Mutating a minibinder against a Bradyrhizobium ASCH domain

The starting design is a 94-residue minibinder with three helices, modelled against an ASCH domain-containing protein from Bradyrhizobium. Every structure and outcome here is a computed prediction, and none comes from an experiment.

Target sequence: MSDGQVTDAVDAIISIHPGYATAILDGTKTIELRRRIPSLGKGARLWIYATRPTAAVVGVATIADVSRAHPRTIWQKHRAAAGVDYDSFTEYFAGTTQGIAILLAAARRVRPVSLEQLRKVRASFHPPQVLVRLTSAEAEALENLAKP

Starting binder sequence: DELDKKLLLEQFEALMEIIEEDYQELMNKFKDNKKLKKKFKKDFKKYKKKNKKEFKKKKFKDDDERYKFMMKVDKELDKLLAKAEKEYEKSKKQ

Computed backbone of the complex, before any changes:
Amino acid sequence: MSDGQVTDAVDAIISIHPGYATAILDGTKTIELRRRIPSLGKGARLWIYATRPTAAVVGVATIADVSRAHPRTIWQKHRAAAGVDYDSFTEYFAGTTQGIAILLAAARRVRPVSLEQLRKVRASFHPPQVLVRLTSAEAEALENLAKP
Amino acid sequence: DELDKKLLLEQFEALMEIIEEDYQELMNKFKDNKKLKKKFKKDFKKYKKKNKKEFKKKKFKDDDERYKFMMKVDKELDKLLAKAEKEYEKSKKQ
């Protein structure tokens, strides 16, 4: 029996290059690819921080599934939804035998929350290397800043 | 500037925590081979110490440079894990 997969009300911020972030929010990219992530599960909300030059949270999505497989299997299964060309994919996964495919659902745009504004949510905020979990208070503050 | 460096170090440590999970999973696989487990434990400790020291010394111009450094750290782990798994498979042969 699993212990509930520990997806209890987890909000997190994830850093994504602007082009890929746009693809997620347009619905053409529903798979986010990573070499490693912290333990996160189905139902977690991911606030999408688009890196420079955008430098802002621009949207949010929900994790619908997380799968781990060899990069070849990930490509075969998820290439149409990953929004990444083969050369970029192979460079990203060079030297690894396992990758992670995060299935994203309910992606939506929000009012951009700049890096400066994010520092009002968490003092000295810096864009995460992988992702960073938010407390309930931080998630509420971010939600309020992101409202139109 | 001191605050920014401290926060960046925390992000490095967050990556190391994820990496630690992969390490522990492999160590569980190796628990019937004390010699290999001891060797890999030593190698893993050196790997972490080296990369933390390098991270602390590095001055990153932008997030892209930090990302590349962290990707290098991640790829080095994959090499270490692959070598350890290969040695484990050899150790199962008589």

The binder lays its first and third helices against a surface made mostly of loops. In helix 1, L7 packs on target S124 and H126, and L8 also lies against H126. Binder Q11 hydrogen-bonds to the backbone of target H126 and P127 and rests on P128. Further along, binder I18 sits against target R36, I37, P38 and V130, and binder D22 forms a salt bridge with R36.

Helix 3 brings D74 and D78 up to the target's arginine pair, R35 and R36, for further salt bridges, with D78 also hydrogen-bonding to target T96. Around them, binder M71 and K75 pack on R35, and L77 on R36. Binder M71 also reaches target Y92, M70 lies on target Q129, and D63 pairs with target R52.

Each variant is made from, and compared with, the template, meaning the best design so far. Mutations always refer to the binder.

1. L3K/D74Y. L3, in the binder's N-terminal loop, has no lasting contact with the target, while D74 in helix 3 packs against target R35 and R36 and forms salt bridges with them. By the model, the variant is far less likely to bind, and it is discarded. It cannot be placed on the target with confidence. Tyrosine removes a negative charge and puts a large ring beside the arginines, which is a plausible cause, although a contribution from L3K cannot be excluded.

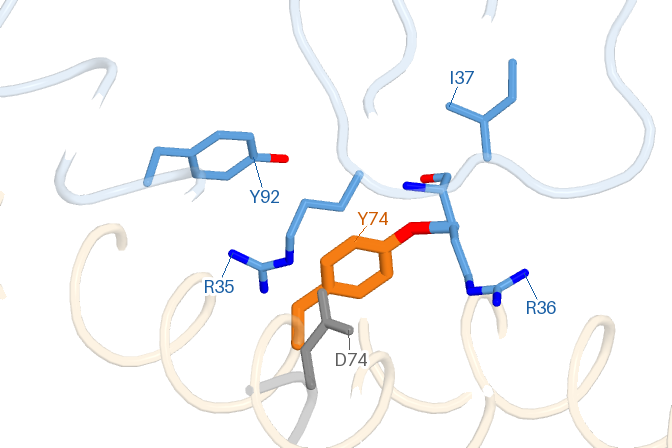
D74Y beside target R35, R36, I37 and Y92, with the old side chain in gray, the new one in orange and target residues in blue. Here and below, any dashes link polar atoms that lie close in one sampled model; the discussion ignores those that don't recur across predictions.

2. D74Q/D78T. These helix 3 aspartates lie a turn apart, and both pair with target R35 and R36. D78 also packs on and hydrogen-bonds to target T96. The double mutation is predicted to be very harmful and is not kept. No reliable pose emerges. Neutralizing both positions probably leaves the arginines with too little countercharge, and threonine is also a poor helix former. This variant alone cannot say which aspartate matters more.

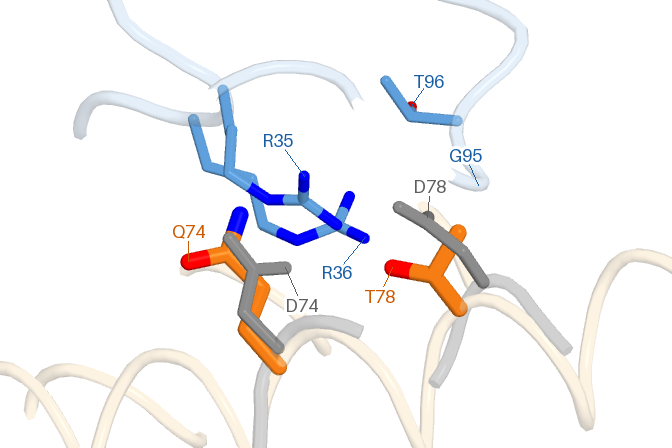
D74Q/D78T laid onto the template's pose, near target R35, R36, G95 and T96.

3. D74Y/L77W. D74 faces the target's arginine pair, and L77, on the next turn of helix 3, packs on target R36. The complex is predicted to be strongly destabilized, so the template stays. The model finds no convincing placement. Aromatic rings can stack on arginine, but these two may be too bulky here. Since D74Y also appears in variant 1, suspicion falls on it, and the effect of L77W remains unknown.

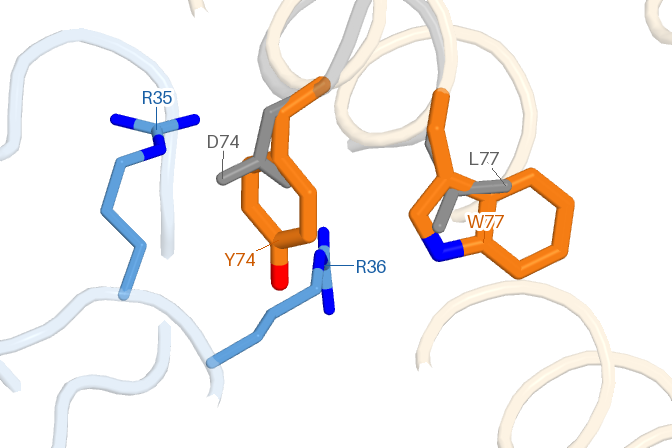
D74Y/L77W laid onto the template's pose, beside target R35 and R36.

4. L8S/D78E. L8 in helix 1 lies against target H126, and D78 in helix 3 links target R35, R36 and T96. The pair is expected to reduce affinity sharply and is dropped. There is no dependable pose to inspect. Glutamate keeps the charge, but its extra methylene may carry the carboxylate past the spot where it meets the arginines and threonine together. Serine, meanwhile, offers little nonpolar surface to the histidine ring. Either change could be responsible.

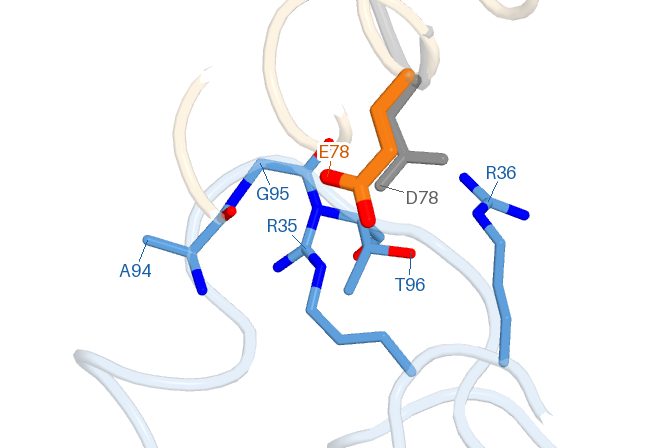
D78E laid onto the template's pose, among target R35, R36, A94, G95 and T96.

5. D64S/D74R. D64, early in helix 3, makes no regular contact with the target, whereas D74 is salt-bridged to target R35 and R36. The model rates this variant much less likely to bind, and the starting design remains the template. The binder's position becomes uncertain. The simplest inference is that a long, positive side chain at 74 is repelled by the target arginines, though D64S is not tested separately.

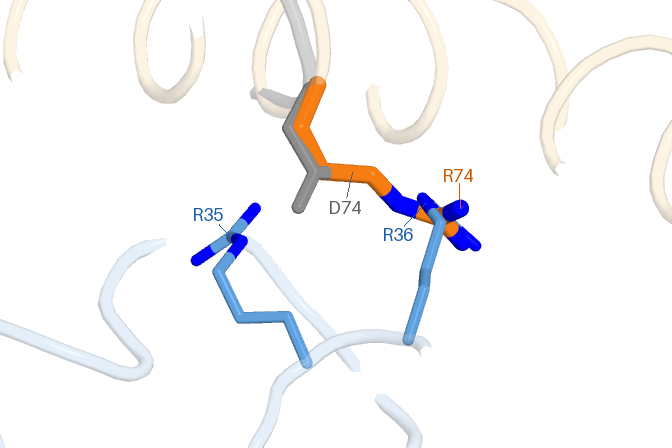
D74R laid onto the template's pose, facing target R35 and R36.

6. N51F/Y67H. N51 is in helix 2, with no persistent target contact, and Y67 in helix 3 only grazes target Y92 and Q129. The modelled interface improves, and the variant becomes the template. H67 now packs on target Q129, and binder I19 gains a contact with target R36, while F51 stays clear of the target. The smaller, polar imidazole may fit beside the glutamine better than tyrosine does. An indirect effect of F51 on the binder's fold is also possible, so the credit stays with the pair.

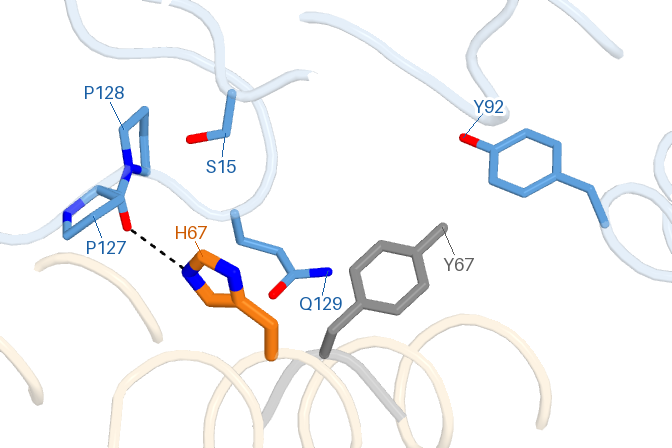
Y67H with target S15, Y92, P127, P128 and Q129.

7. M70H. M70, a turn beyond H67 in helix 3, rests on target Q129. This mutation is predicted to destabilize the complex and is not retained. H70 still touches Q129, but binder H67 no longer does. Binder I19 and K75 lose their packing on target R36 and R35, respectively, while binder L77 picks up R36. A rigid ring probably adapts less well than flexible methionine and shifts the neighboring contacts.

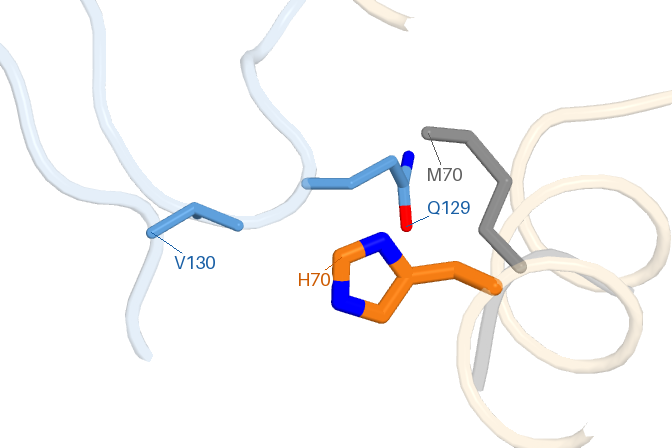
M70H next to target Q129 and V130.

8. D62W/M70S. D62, in the loop before helix 3, is only just in reach of target R52, and M70 packs on target Q129. The variant is less likely to bind, by the model, and the template is unchanged. Its pose is too uncertain to assign contacts. Serine would give up most of the methionine's packing surface, and tryptophan removes a negative charge near an arginine. The result agrees with a preference for methionine at 70 but does not isolate it.

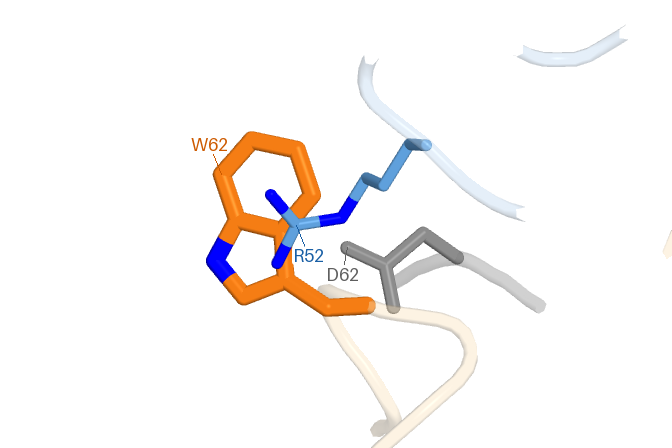
D62W near target R52.

9. D63Y/E85Y. In the current template, D63 at the start of helix 3 brushes target P127, and E85, far along the same helix, hydrogen-bonds to target T97. The modelled interface deteriorates badly, and neither mutation is carried forward. No trustworthy pose is found. A tyrosine at 63 may be too large for the space beside the proline, or replacing E85 may cost a useful polar anchor.

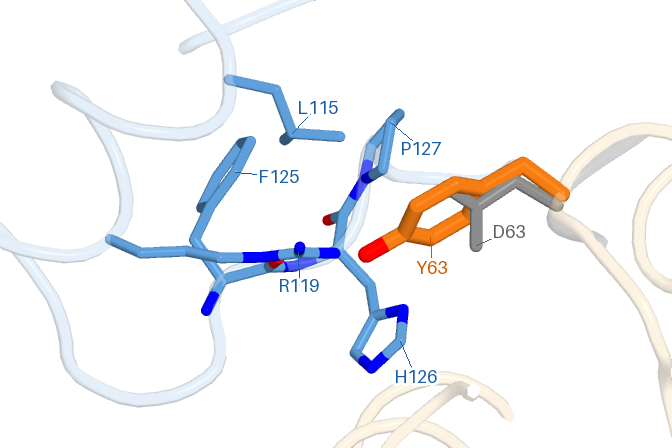
D63Y laid onto the template's pose, with target L115, R119, F125, H126 and P127.

10. E2K. E2 sits in the N-terminal loop and has no stable contact with the target. Reversing its charge is predicted to be harmful in this template, which is kept as it was. K2 makes no lasting contact either, and the only loss is the packing of distant binder K75 on target R35. The contacts do not explain this result.

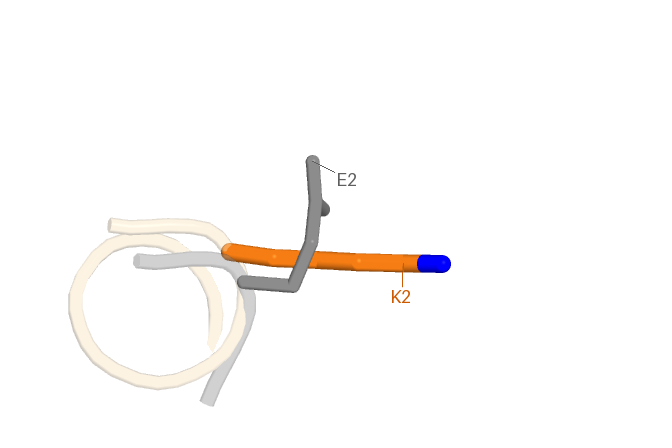
E2K, with the old binder laid onto the new pose and no target residue near enough to draw.

11. I18L. I18, in helix 1, packs against target R36, I37, P38 and V130. The mutation is expected to enhance affinity greatly, and it enters the template. L18 keeps R36, I37 and P38 but lets go of V130, and binder K75 comes away from target R35. The gain therefore seems to come from a better fit, since no contacts are added. Leucine branches one carbon further from the backbone, which may suit this nonpolar patch, and it favors a helix more than isoleucine does.

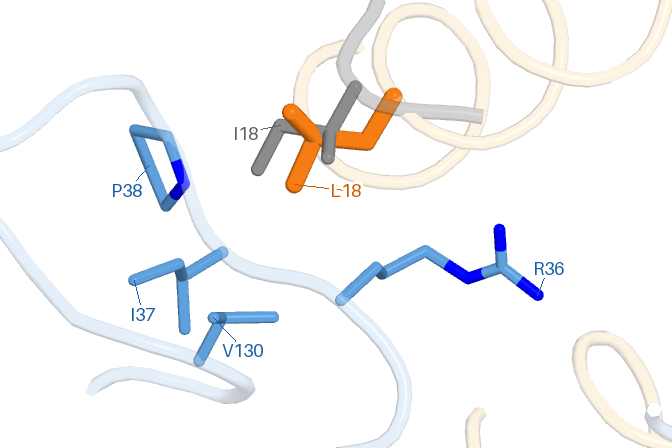
I18L against target R36, I37, P38 and V130.

12. I19V/R66K. I19 in helix 1 packs on target R36, and R66 in helix 3 lies at the edge of contact with target H126, P127 and Q129. These conservative changes are predicted to destabilize the complex severely and are set aside. V19 still touches R36, and K66 still skims P127 and Q129, so the contacts hardly account for so large an effect. Valine has less surface to bury and lysine fewer ways to donate hydrogen bonds, and either might contribute.

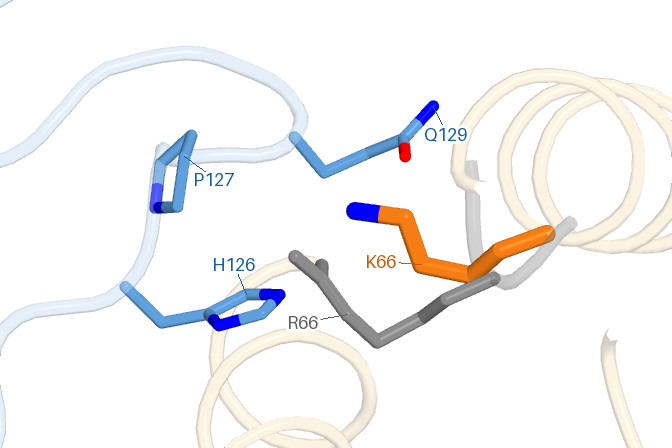
R66K near target H126, P127 and Q129.

13. L7I/D74Q. L7 in helix 1 now packs on target S124, while D74 packs on target R35 and forms salt bridges with R35 and R36. By the model, the variant is more likely to bind, and it takes over as the template. I7 lies against target H126. Q74 keeps the packing on R35 and hydrogen-bonds to R36, while binder Q11 loses a hydrogen bond to the backbone of target Q129. Position 74 apparently can do without a charge if a modest polar side chain still engages the arginines. Unlike variant 2, this one retains D78, which may be the difference, although the template has also changed. Neither mutation can be given sole credit.

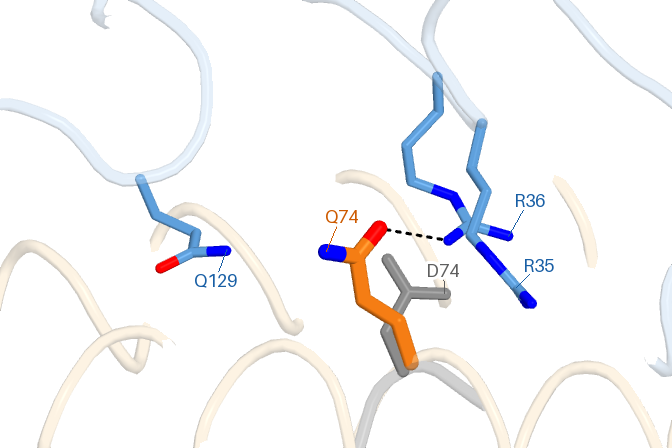
D74Q with target R35, R36 and Q129.

14. Q24E. Q24 lies in helix 1 and does not engage the target. The mutation is predicted to be harmless but brings no clear gain, so the template keeps glutamine. E24 likewise makes no lasting contact. The added charge is presumably too far from the target's arginines to matter.

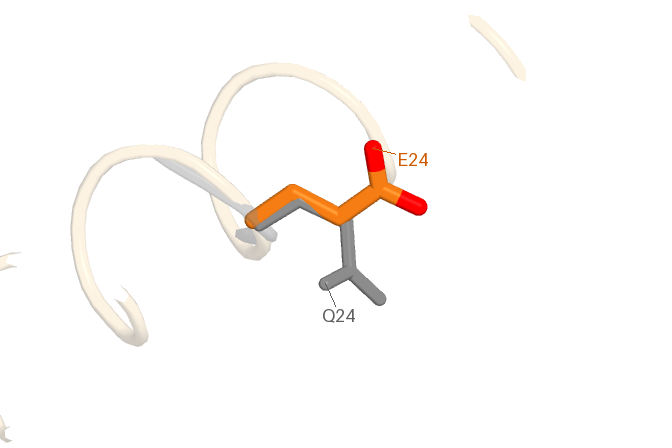
Q24E, with no target residue near enough to draw.

15. I7A/E17K. Both positions are in helix 1, where I7 packs on target H126 and E17 has no regular partner on the target. Expected affinity is about unchanged, and the template stands. A7 only skims target S124 and H126, K17 stays out of contact, and binder D4 loses a hydrogen bond to S124. In exchange, binder Q11 gains hydrogen bonds to the backbone of target P127 and Q129, and binder R66 to that of P127. These may offset the lost packing, suggesting that a large side chain at 7 is not essential.

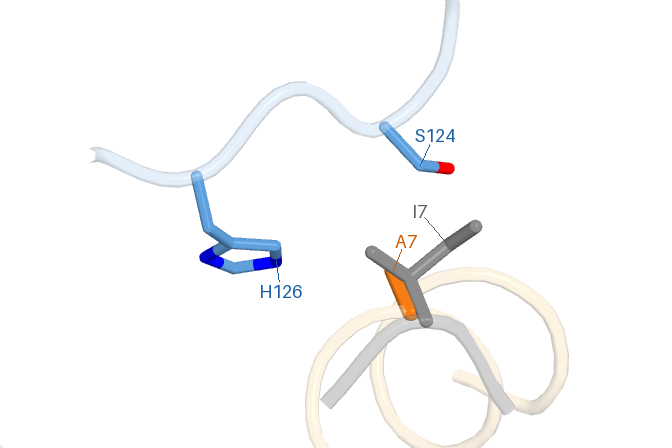
I7A beside target S124 and H126.

16. E2K/D63I. E2 in the N-terminal loop is out of contact, and D63 in helix 3 now packs on target P127. Together the mutations are predicted to stabilize the complex, and both join the template. I63 packs on P127, and K2 comes just within reach of target R119 and H126. Binder R66 gains hydrogen bonds to target Q129 and the P127 backbone. Binder D4 now bonds to H126 through its backbone instead of its side chain, and binder L3 leaves target S124. Isoleucine plausibly suits the nonpolar proline ring better than aspartate does, without the bulk of tyrosine. E2K alone was unfavorable in variant 10, which points to D63I as the useful change, but that comparison involves an earlier template.

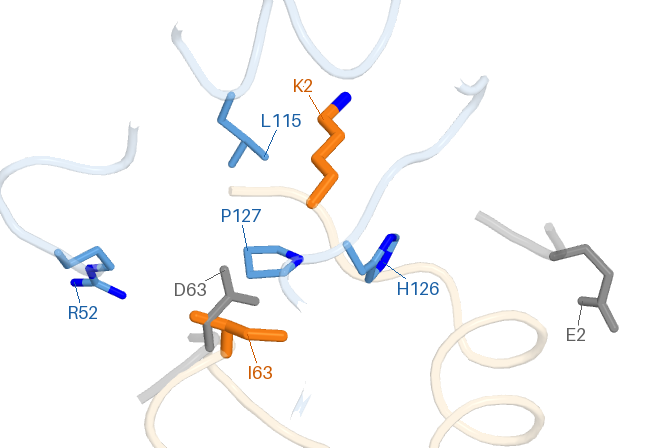
E2K/D63I with target R52, L115, H126 and P127.

17. D1Y. D1, at the binder's N-terminus, forms a salt bridge with target R119. The modelled interface neither improves nor deteriorates appreciably, and D1 is retained. Y1 packs on target L115 and R119 and hydrogen-bonds to R119 and the backbone of target F125. These contacts seem only to make up for the lost salt bridge.

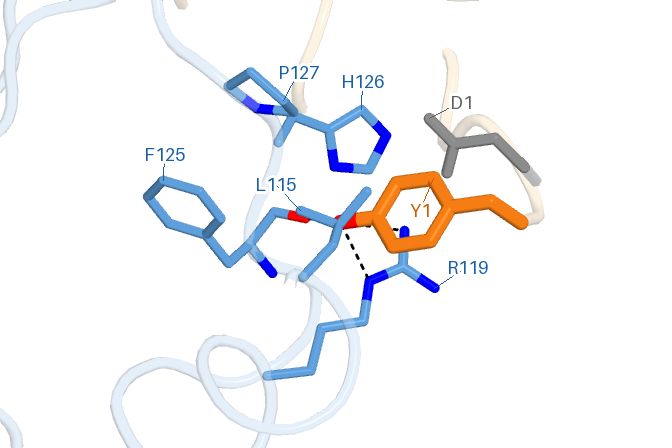
D1Y among target L115, R119, F125, H126 and P127.

The best design overall is variant 16, which carries E2K, L7I, I18L, N51F, D63I, Y67H and D74Q. By the model it is far more likely to bind than the starting design, and its interface is predicted with confidence.

Final binder sequence: DKLDKKILLEQFEALMELIEEDYQELMNKFKDNKKLKKKFKKDFKKYKKKFKKEFKKKKFKDIDERHKFMMKVQKELDKLLAKAEKEYEKSKKQ

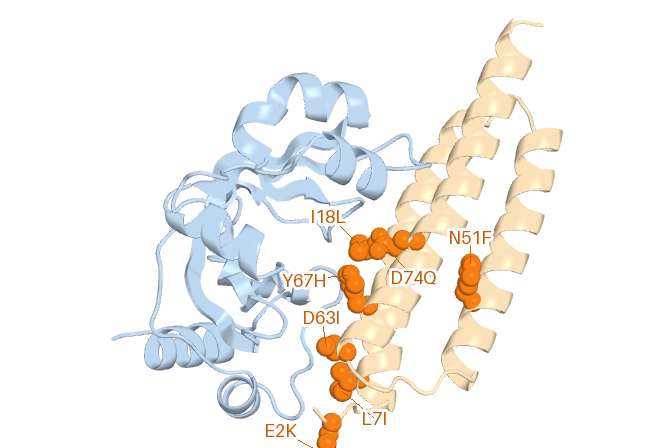
The whole final complex, with the target in pale blue, the binder in pale orange and side chains that differ from the start as orange spheres.

The predictions favor a binder that meets this target's arginines with well-placed acidic and polar side chains. Binder D78 pairs with target R35 and R36, D22 with R36 and R68, and E25 with R68. Toward the edges, binder D62 and D64 pair with target R52, D1 pairs with R119, and E85 hydrogen-bonds to T97. Position 74 accepts aspartate or, with D78 in place, neutral glutamine.

The predictions also favor medium-sized nonpolar side chains on the target's loops. The clearest case is leucine at binder position 18, against target R36, I37 and P38. Binder I19 adds packing on target R36, I63 on P127, M71 on Y92, and I7 and L8 on H126. Along target H126 to Q129, binder Q11, R66 and H67 supply hydrogen bonds, while flexible M70 packs on Q129. Binder positions 1, 7, 17 and 24 appear tolerant of the changes tried.

The model disfavors histidine at 70. It also argues against tyrosine or arginine at 74, threonine or glutamate at 78, serine at 8 or 70, tyrosine at 63 or 85, and the I19V/R66K pair, though these were all tested in double mutants and individual blame is uncertain. Throughout, the predictions appear to reward the fit of a side chain more than its size or the extra contacts it makes.